# Shaping a nanobody against a CBMX2 domain protein

The target comes from a *Dielma fastidiosa* carbohydrate-binding protein with a CBMX2 domain. The binding site follows its last strand and tail, plus neighbouring strands and a short helix. The binder is a 126-residue nanobody with three binding loops, CDR1 to CDR3.

Target: MTFVVAEGNVSAIKNHTATVNPANYTIENGTISFTVEYLETLSVGEKNLTVITDKGNVPLKIIVVDTE

Starting binder: EVQLVESGGGLVQAGDSLRLSCTASGRTSSNYFMAWFRQAPGKEREFVSVITVRSGITDYADSVRGRFSISADSAKNTVYLQMNSLKPEDTAVYYCAVRLGRILVLYFNEENFDHWGQGTQVTVSS

Predicted complex (target, then binder):
Amino acid sequence: MTFVVAEGNVSAIKNHTATVNPANYTIENGTISFTVEYLETLSVGEKNLTVITDKGNVPLKIIVVDTE
Amino acid sequence: EVQLVESGGGLVQAGDSLRLSCTASGRTSSNYFMAWFRQAPGKEREFVSVITVRSGITDYADSVRGRFSISADSAKNTVYLQMNSLKPEDTAVYYCAVRLGRILVLYFNEENFDHWGQGTQVTVSS
């Protein structure tokens, strides 16, 4: 699962006020990739994250569903 | 394999309403993501709306928010896009897309959807 940041360099990803541990994602060519392990910890629902870049903040939404 | 069939496109006048349908068949889960994208002539395909089919979580592109409404009938594996107050700039081929995984990051990226319909043309004349 990937997210492409159009401009800027990512310095952090925030979940509300909490910083997402950088071990949970990688950044390559402006593309953010979350680890499967991190994603599997997320509860069902919407997760509204903020990607902090040197060109401004970018919203990032993760939607988790129960597929049973 | 999941197969998607869109319907409901057509020619309408500015200010009119139109409802698109997309039915998924084949192997689906009880809950998944369906989305609408659109592509106007000479432009890149863009996100319109997304829904979680059973749980009903939705989002919209800013350009359509307040005018378009996405809904689902999970028993029929069908989603609908109600398009109100149509404008000429809404003219495009509308594509239905499906993601069967339990997690969707970034509804804007078409790469995150696994299966696509053939598209249905919507033309809004002034």

Numbering runs sequentially along each chain, without an antibody scheme. All structures and binding outcomes here are computed, and none has been measured. Each step modifies the baseline, the best binder so far. Residues are the binder's unless marked as the target's.

## CDR3 and CDR1 along the target's last strand

Q: Ile103 rests against target Leu39 and Val64. Does p.Ile103Glu make a better or a worse binder?

A: A worse one, by prediction, with no reliable pose. A charge probably sits poorly against these two hydrophobic side chains.

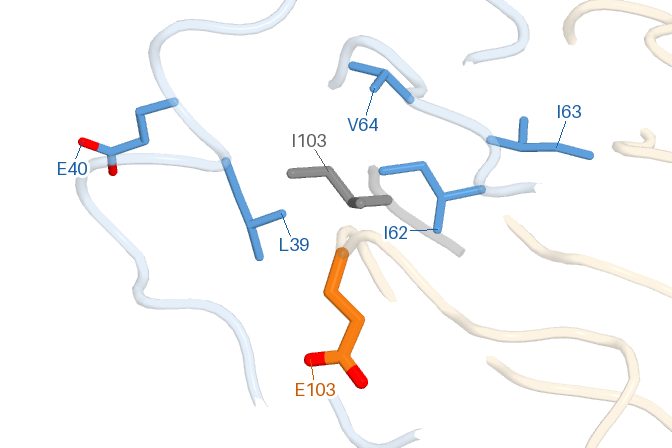
The p.Ile103Glu substitution near target Leu39 and Val64, with the old side chain gray, the new one orange and the target blue. Here and below, any dashes link polar atoms that lie close in one sampled model; the text goes by what most predictions agree on, which may be fewer bonds.

Q: Arg102 touches target Val64 and shares a backbone hydrogen bond with target Val65. Does p.Arg102Trp leave affinity intact?

A: No, predicted affinity drops, and placement becomes uncertain. A rigid ring may not fit where flexible arginine does.

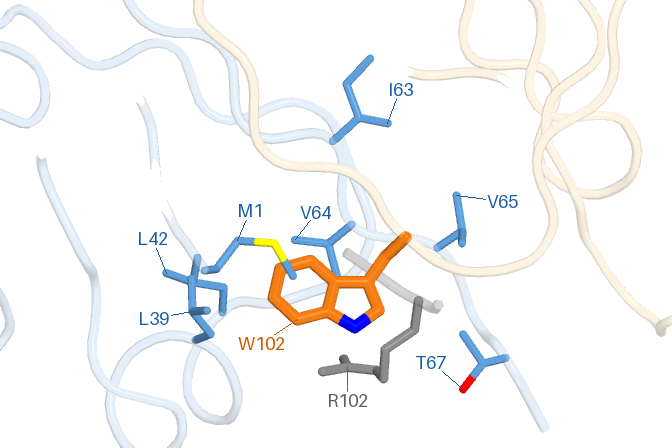
The p.Arg102Trp substitution beside target Val64 and Val65.

Q: Ser30 hydrogen-bonds to the backbone of target Thr67 and Glu68, and Leu104 pairs backbones with target Ile63. Is binding better with p.Ser30Asp + p.Leu104Phe?

A: No, it is modelled as worse, without a dependable pose. Aspartate could repel the acidic tail, or phenylalanine could crowd the strand; the effects cannot be separated.

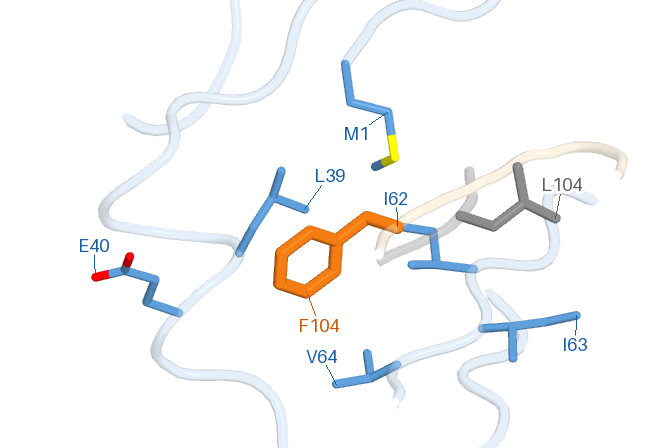
The p.Leu104Phe substitution near target Ile62, Ile63 and Val64.

Q: Arg99 leans on target Met1. Tighter or looser binding after p.Arg99Leu?

A: Neither, really, in the prediction, so the baseline stays. Leu99 makes no lasting target contact, while Arg102 picks up target Thr67. The Met1 contact looks dispensable.

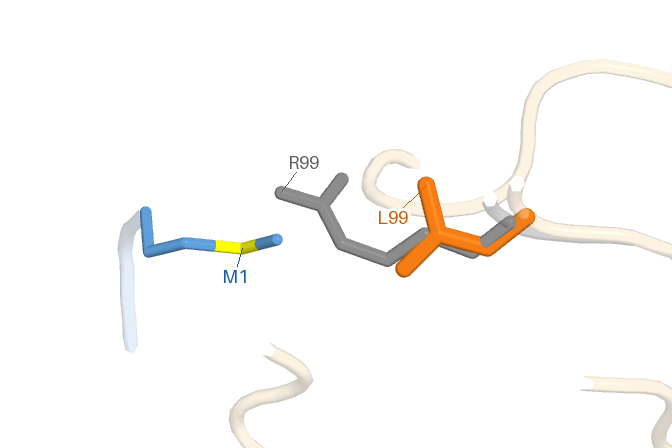
The p.Arg99Leu substitution with target Met1.

## CDR1 at the tail, CDR2 beside the strand

Q: Asn31 lies against target Val65. Does p.Asn31Asp make the association less stable?

A: No, it is predicted to become more stable, and this becomes the baseline. Asp31 keeps that contact and adds a backbone hydrogen bond with target Asp66, while Arg99 releases target Met1. Since the new bond uses the backbone, aspartate may help by settling the loop's shape.

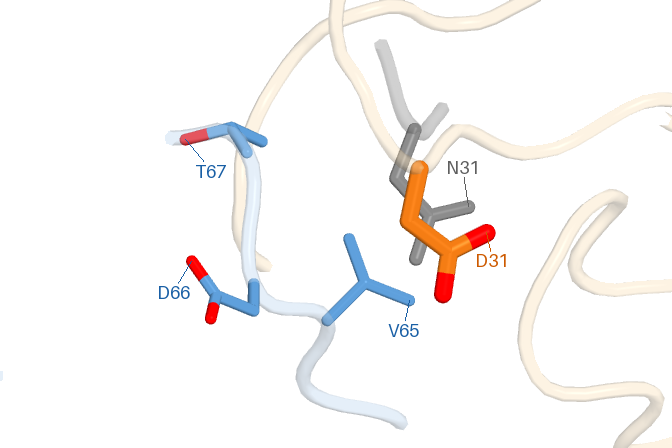
The p.Asn31Asp substitution beside target Val65, Asp66 and Thr67.

Q: Ile57 sits against target Gly45, Glu46 and Ile63. How does p.Ile57Arg alter recognition?

A: Predicted recognition worsens sharply, and no convincing pose emerges. Despite the nearby glutamate, a long charged side chain seems a poor replacement for nonpolar packing.

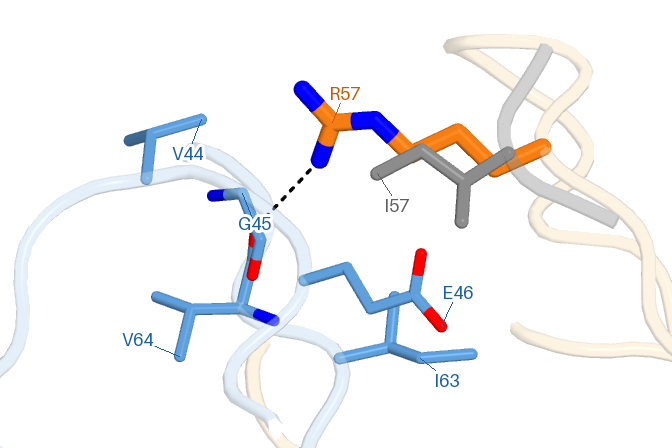
The p.Ile57Arg substitution near target Gly45, Glu46 and Ile63.

Q: With Ile57 still on those three residues, does p.Ile57Leu give a better or a worse binder?

A: A worse one, the model says, again with uncertain placement. Leucine is similarly hydrophobic but branches differently, suggesting that shape matters too.

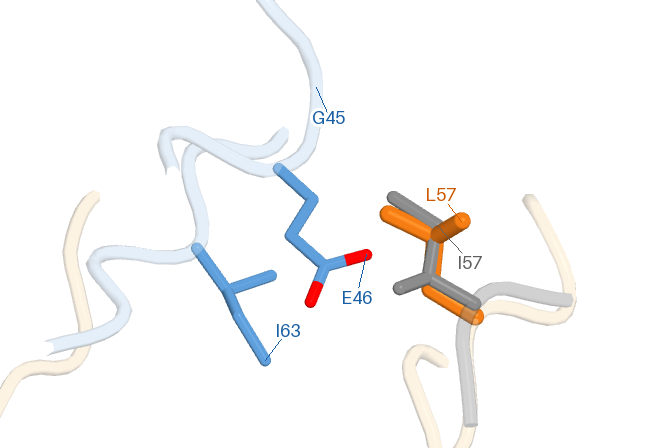
The p.Ile57Leu substitution near target Gly45, Glu46 and Ile63.

## CDR3 beside the helix

Q: Arg102 contacts target Val64 and Val65 and now hydrogen-bonds to the backbone of target Leu42; Ile103 meets target Leu39 and Val64. Does p.Arg102Tyr + p.Ile103Leu leave affinity intact?

A: No, computed affinity falls, and the pose is unresolved. Losing arginine's bond to Leu42 could contribute, though this pair alone cannot show it.

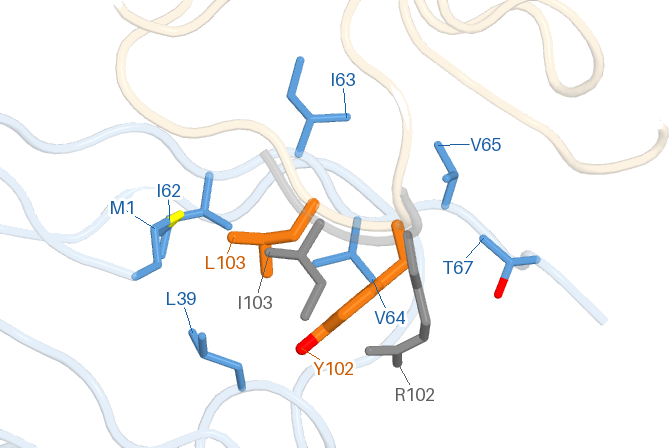
The p.Arg102Tyr + p.Ile103Leu substitutions near target Leu39, Val64 and Val65.

Q: Is binding better with p.Ile103Leu alone, replacing the isoleucine on target Leu39 and Val64?

A: No, it is predicted to be about the same, and Ile103 stays. Leu103 keeps both contacts and adds target Ile62, while Ser30 loses a hydrogen bond to target Thr67. This tolerance points to Tyr102 as the previous step's likely problem.

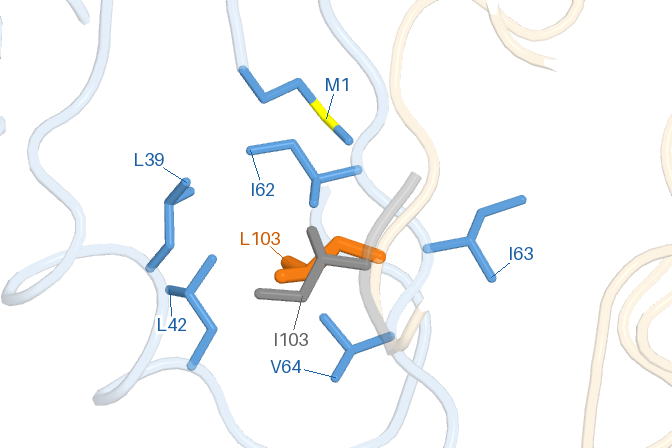
The p.Ile103Leu substitution among target Leu39, Ile62 and Val64.

## CDR1 and the strand-pairing residues

Q: Asp31 touches target Val65 and pairs backbones with target Asp66, while Phe33 covers target Ile63 and Val65. Tighter or looser after p.Asp31Phe + p.Phe33Tyr?

A: Much looser, by prediction, with no trustworthy pose. A ring at 31 might distort the loop, or the added hydroxyl at 33 might disturb a hydrophobic contact.

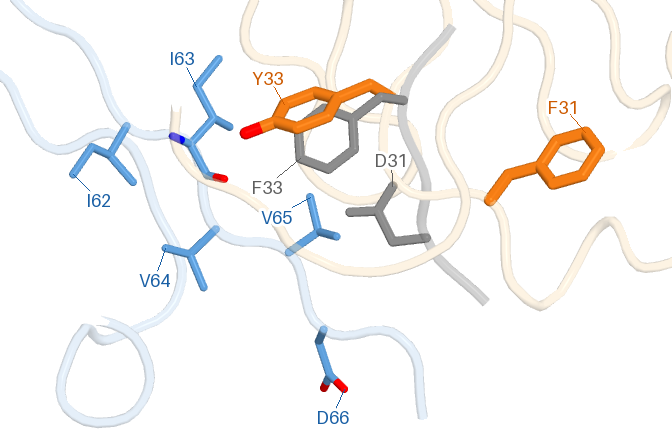
The p.Asp31Phe + p.Phe33Tyr substitutions, overlaid on the baseline pose near target Ile63, Val65 and Asp66.

Q: Ser30 hydrogen-bonds along the backbone of target Asp66 to Glu68, and Asp31 holds target Val65 and Asp66. Does p.Ser30Thr + p.Asp31Tyr destabilise the association?

A: Yes, modelled stability declines. Neither new residue keeps a consistent contact. Tyr32 and Arg54 reach the target's tail instead, while Ile57 loses target Ile63 and Arg102 loses target Leu42 and Val64. The binder appears to shift, though either substitution could be responsible.

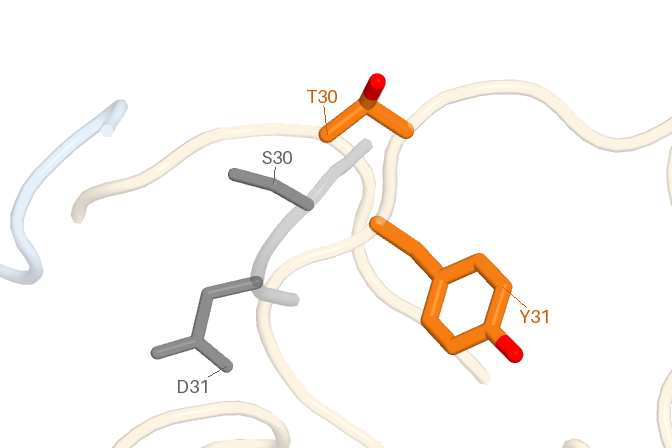
The p.Ser30Thr + p.Asp31Tyr substitutions, with the old binder overlaid on the new pose and no target residue near enough to draw.

Q: Ser29 touches target Thr67, and Val105 touches target Thr2 and Ile62. How does p.Ser29Pro + p.Val105Ile alter recognition?

A: Predicted recognition improves, and both carry forward. Pro29 stays on target Thr67, although Ser30 loses a hydrogen bond there. Ile105 meets target Met1, Phe34 and Ile62. Proline may stiffen CDR1 and isoleucine may fill more hydrophobic space, but their shares are unknown.

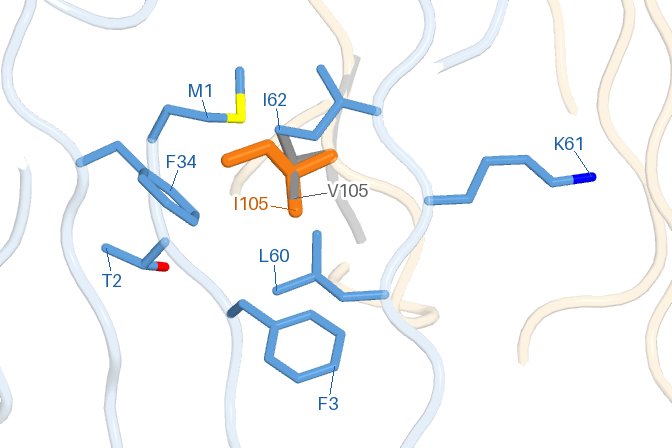
The p.Val105Ile substitution among target Met1, Thr2, Phe34 and Ile62.

Q: Leu104 pairs its backbone with target Ile63. Does p.Leu104Thr produce a better or a worse binder?

A: The prediction is a worse one. Thr104 retains the pairing, but Asp31 loses its backbone bond with target Asp66. The local contacts do not explain this.

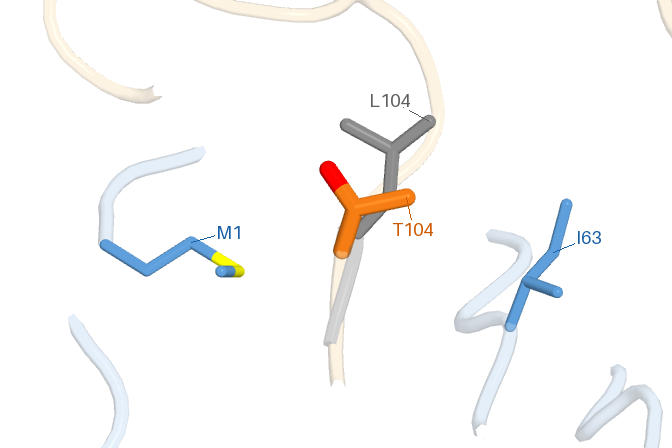
The p.Leu104Thr substitution near target Met1 and Ile63.

Q: Pro29 rests on target Thr67. Does affinity survive p.Pro29Thr?

A: No, it is expected to drop. Thr29 loses steady contact, Ser30 trades its backbone pairing with target Thr67 for packing, and Arg102 loses its bond to target Leu42. Proline's rigidity may help position the loop.

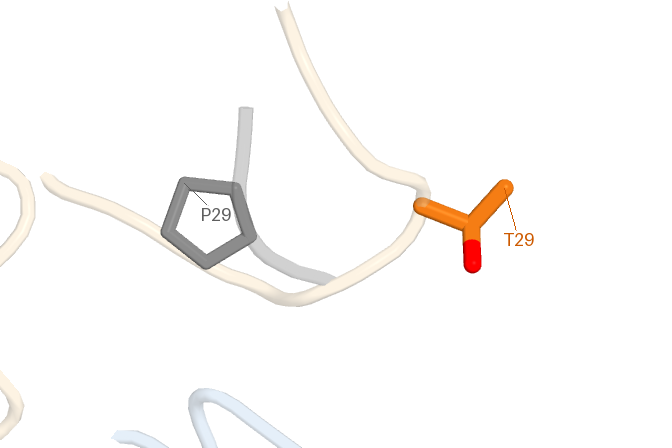
The p.Pro29Thr substitution, with the old binder overlaid on the new pose and no target residue within drawing range.

## CDR2 and the length of CDR3

Q: Ile57 contacts target Gly45, Glu46 and Ile63. Is binding better with p.Ile57Phe?

A: No, computed binding is about the same, so isoleucine remains. Phe57 touches target Glu46, Lys61 and Ile63, while Asp59 loses its salt bridge to that lysine. New packing may offset the loss. Why phenylalanine is tolerated when leucine is not remains unclear.

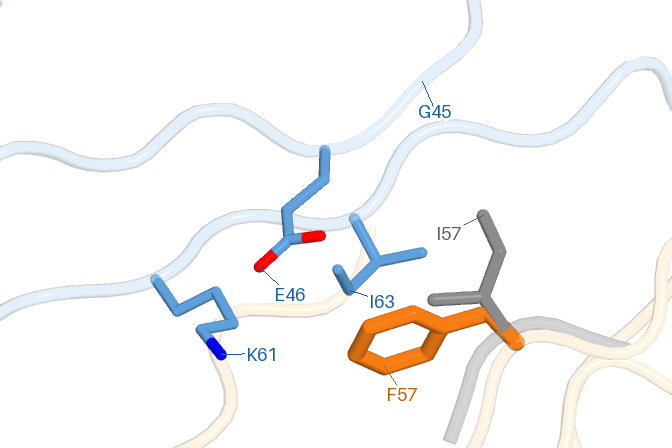
The p.Ile57Phe substitution near target Glu46, Lys61 and Ile63.

Q: Ile103 sits on target Leu39 and Val64, and Asn112 only grazes target Met1. Tighter or looser after p.Ile103Val + p.Asn112Gln?

A: Tighter, in the model, and the pair joins the baseline. Val103 keeps both partners, while Gln112 has no persistent target contact. The contacts do not explain the gain or assign it to either substitution.

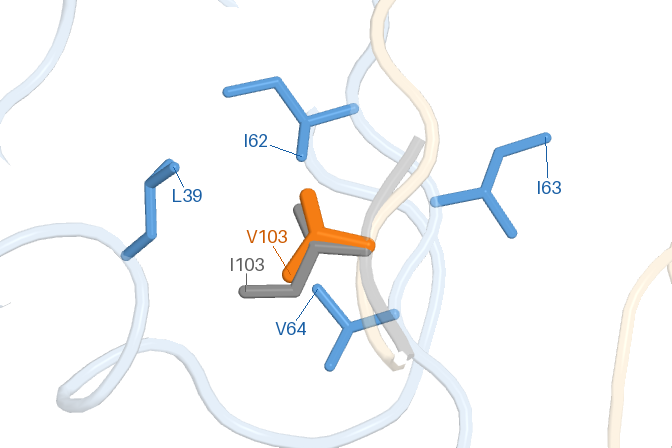
The p.Ile103Val substitution beside target Leu39 and Val64.

Q: Asn109 has no regular contact with the target. Does p.Asn109Pro make the association less stable?

A: No, predicted stability rises, and the substitution is kept. Pro109 also stays clear of the target, but Tyr107 gains target Val5 and Leu60, and Asp59 adds packing against target Lys61. Proline probably acts indirectly, holding CDR3 in a shape that presents Tyr107.

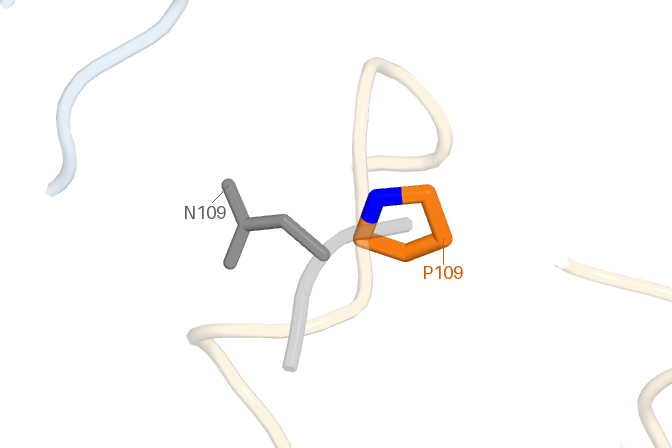
The p.Asn109Pro substitution, with no target residue close enough to draw.

## The whole interface

The best design carries p.Ser29Pro + p.Asn31Asp + p.Ile103Val + p.Val105Ile + p.Asn109Pro + p.Asn112Gln. It is predicted to bind far better than the starting binder, with a confidently modelled interface.

Final binder: EVQLVESGGGLVQAGDSLRLSCTASGRTPSDYFMAWFRQAPGKEREFVSVITVRSGITDYADSVRGRFSISADSAKNTVYLQMNSLKPEDTAVYYCAVRLGRVLILYFPEEQFDHWGQGTQVTVSS

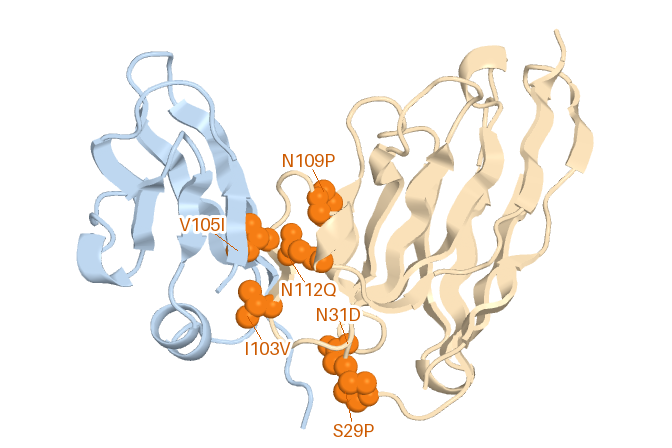
The final complex, with the target pale blue, the binder pale orange and substituted side chains as orange spheres.

The predictions favor a CDR3 that runs alongside the target's last strand, with Arg102, Leu104 and Leu106 bonding backbone to backbone with target Val65, Ile63 and Lys61. Arginine suits 102, where it also reaches the backbone of target Leu39 and Leu42. Aliphatic side chains suit 103, against target Leu39 and Val64, and 105, against target Phe34 and Ile62. Tyr107 extends the packing, apparently supported by Pro109.

At the target's tail, the models favor Pro29 and small polar residues, Ser30 and Asp31, with Phe33 covering target Ile63 and Val65. In CDR2, they accept isoleucine or phenylalanine at 57, with isoleucine preserving Asp59's salt bridge to target Lys61.

They disfavor glutamate at 103, aromatic rings at 102, arginine or leucine at 57, and threonine at 29 or 104. Aromatics at 31 also look risky, though they appear only in paired substitutions.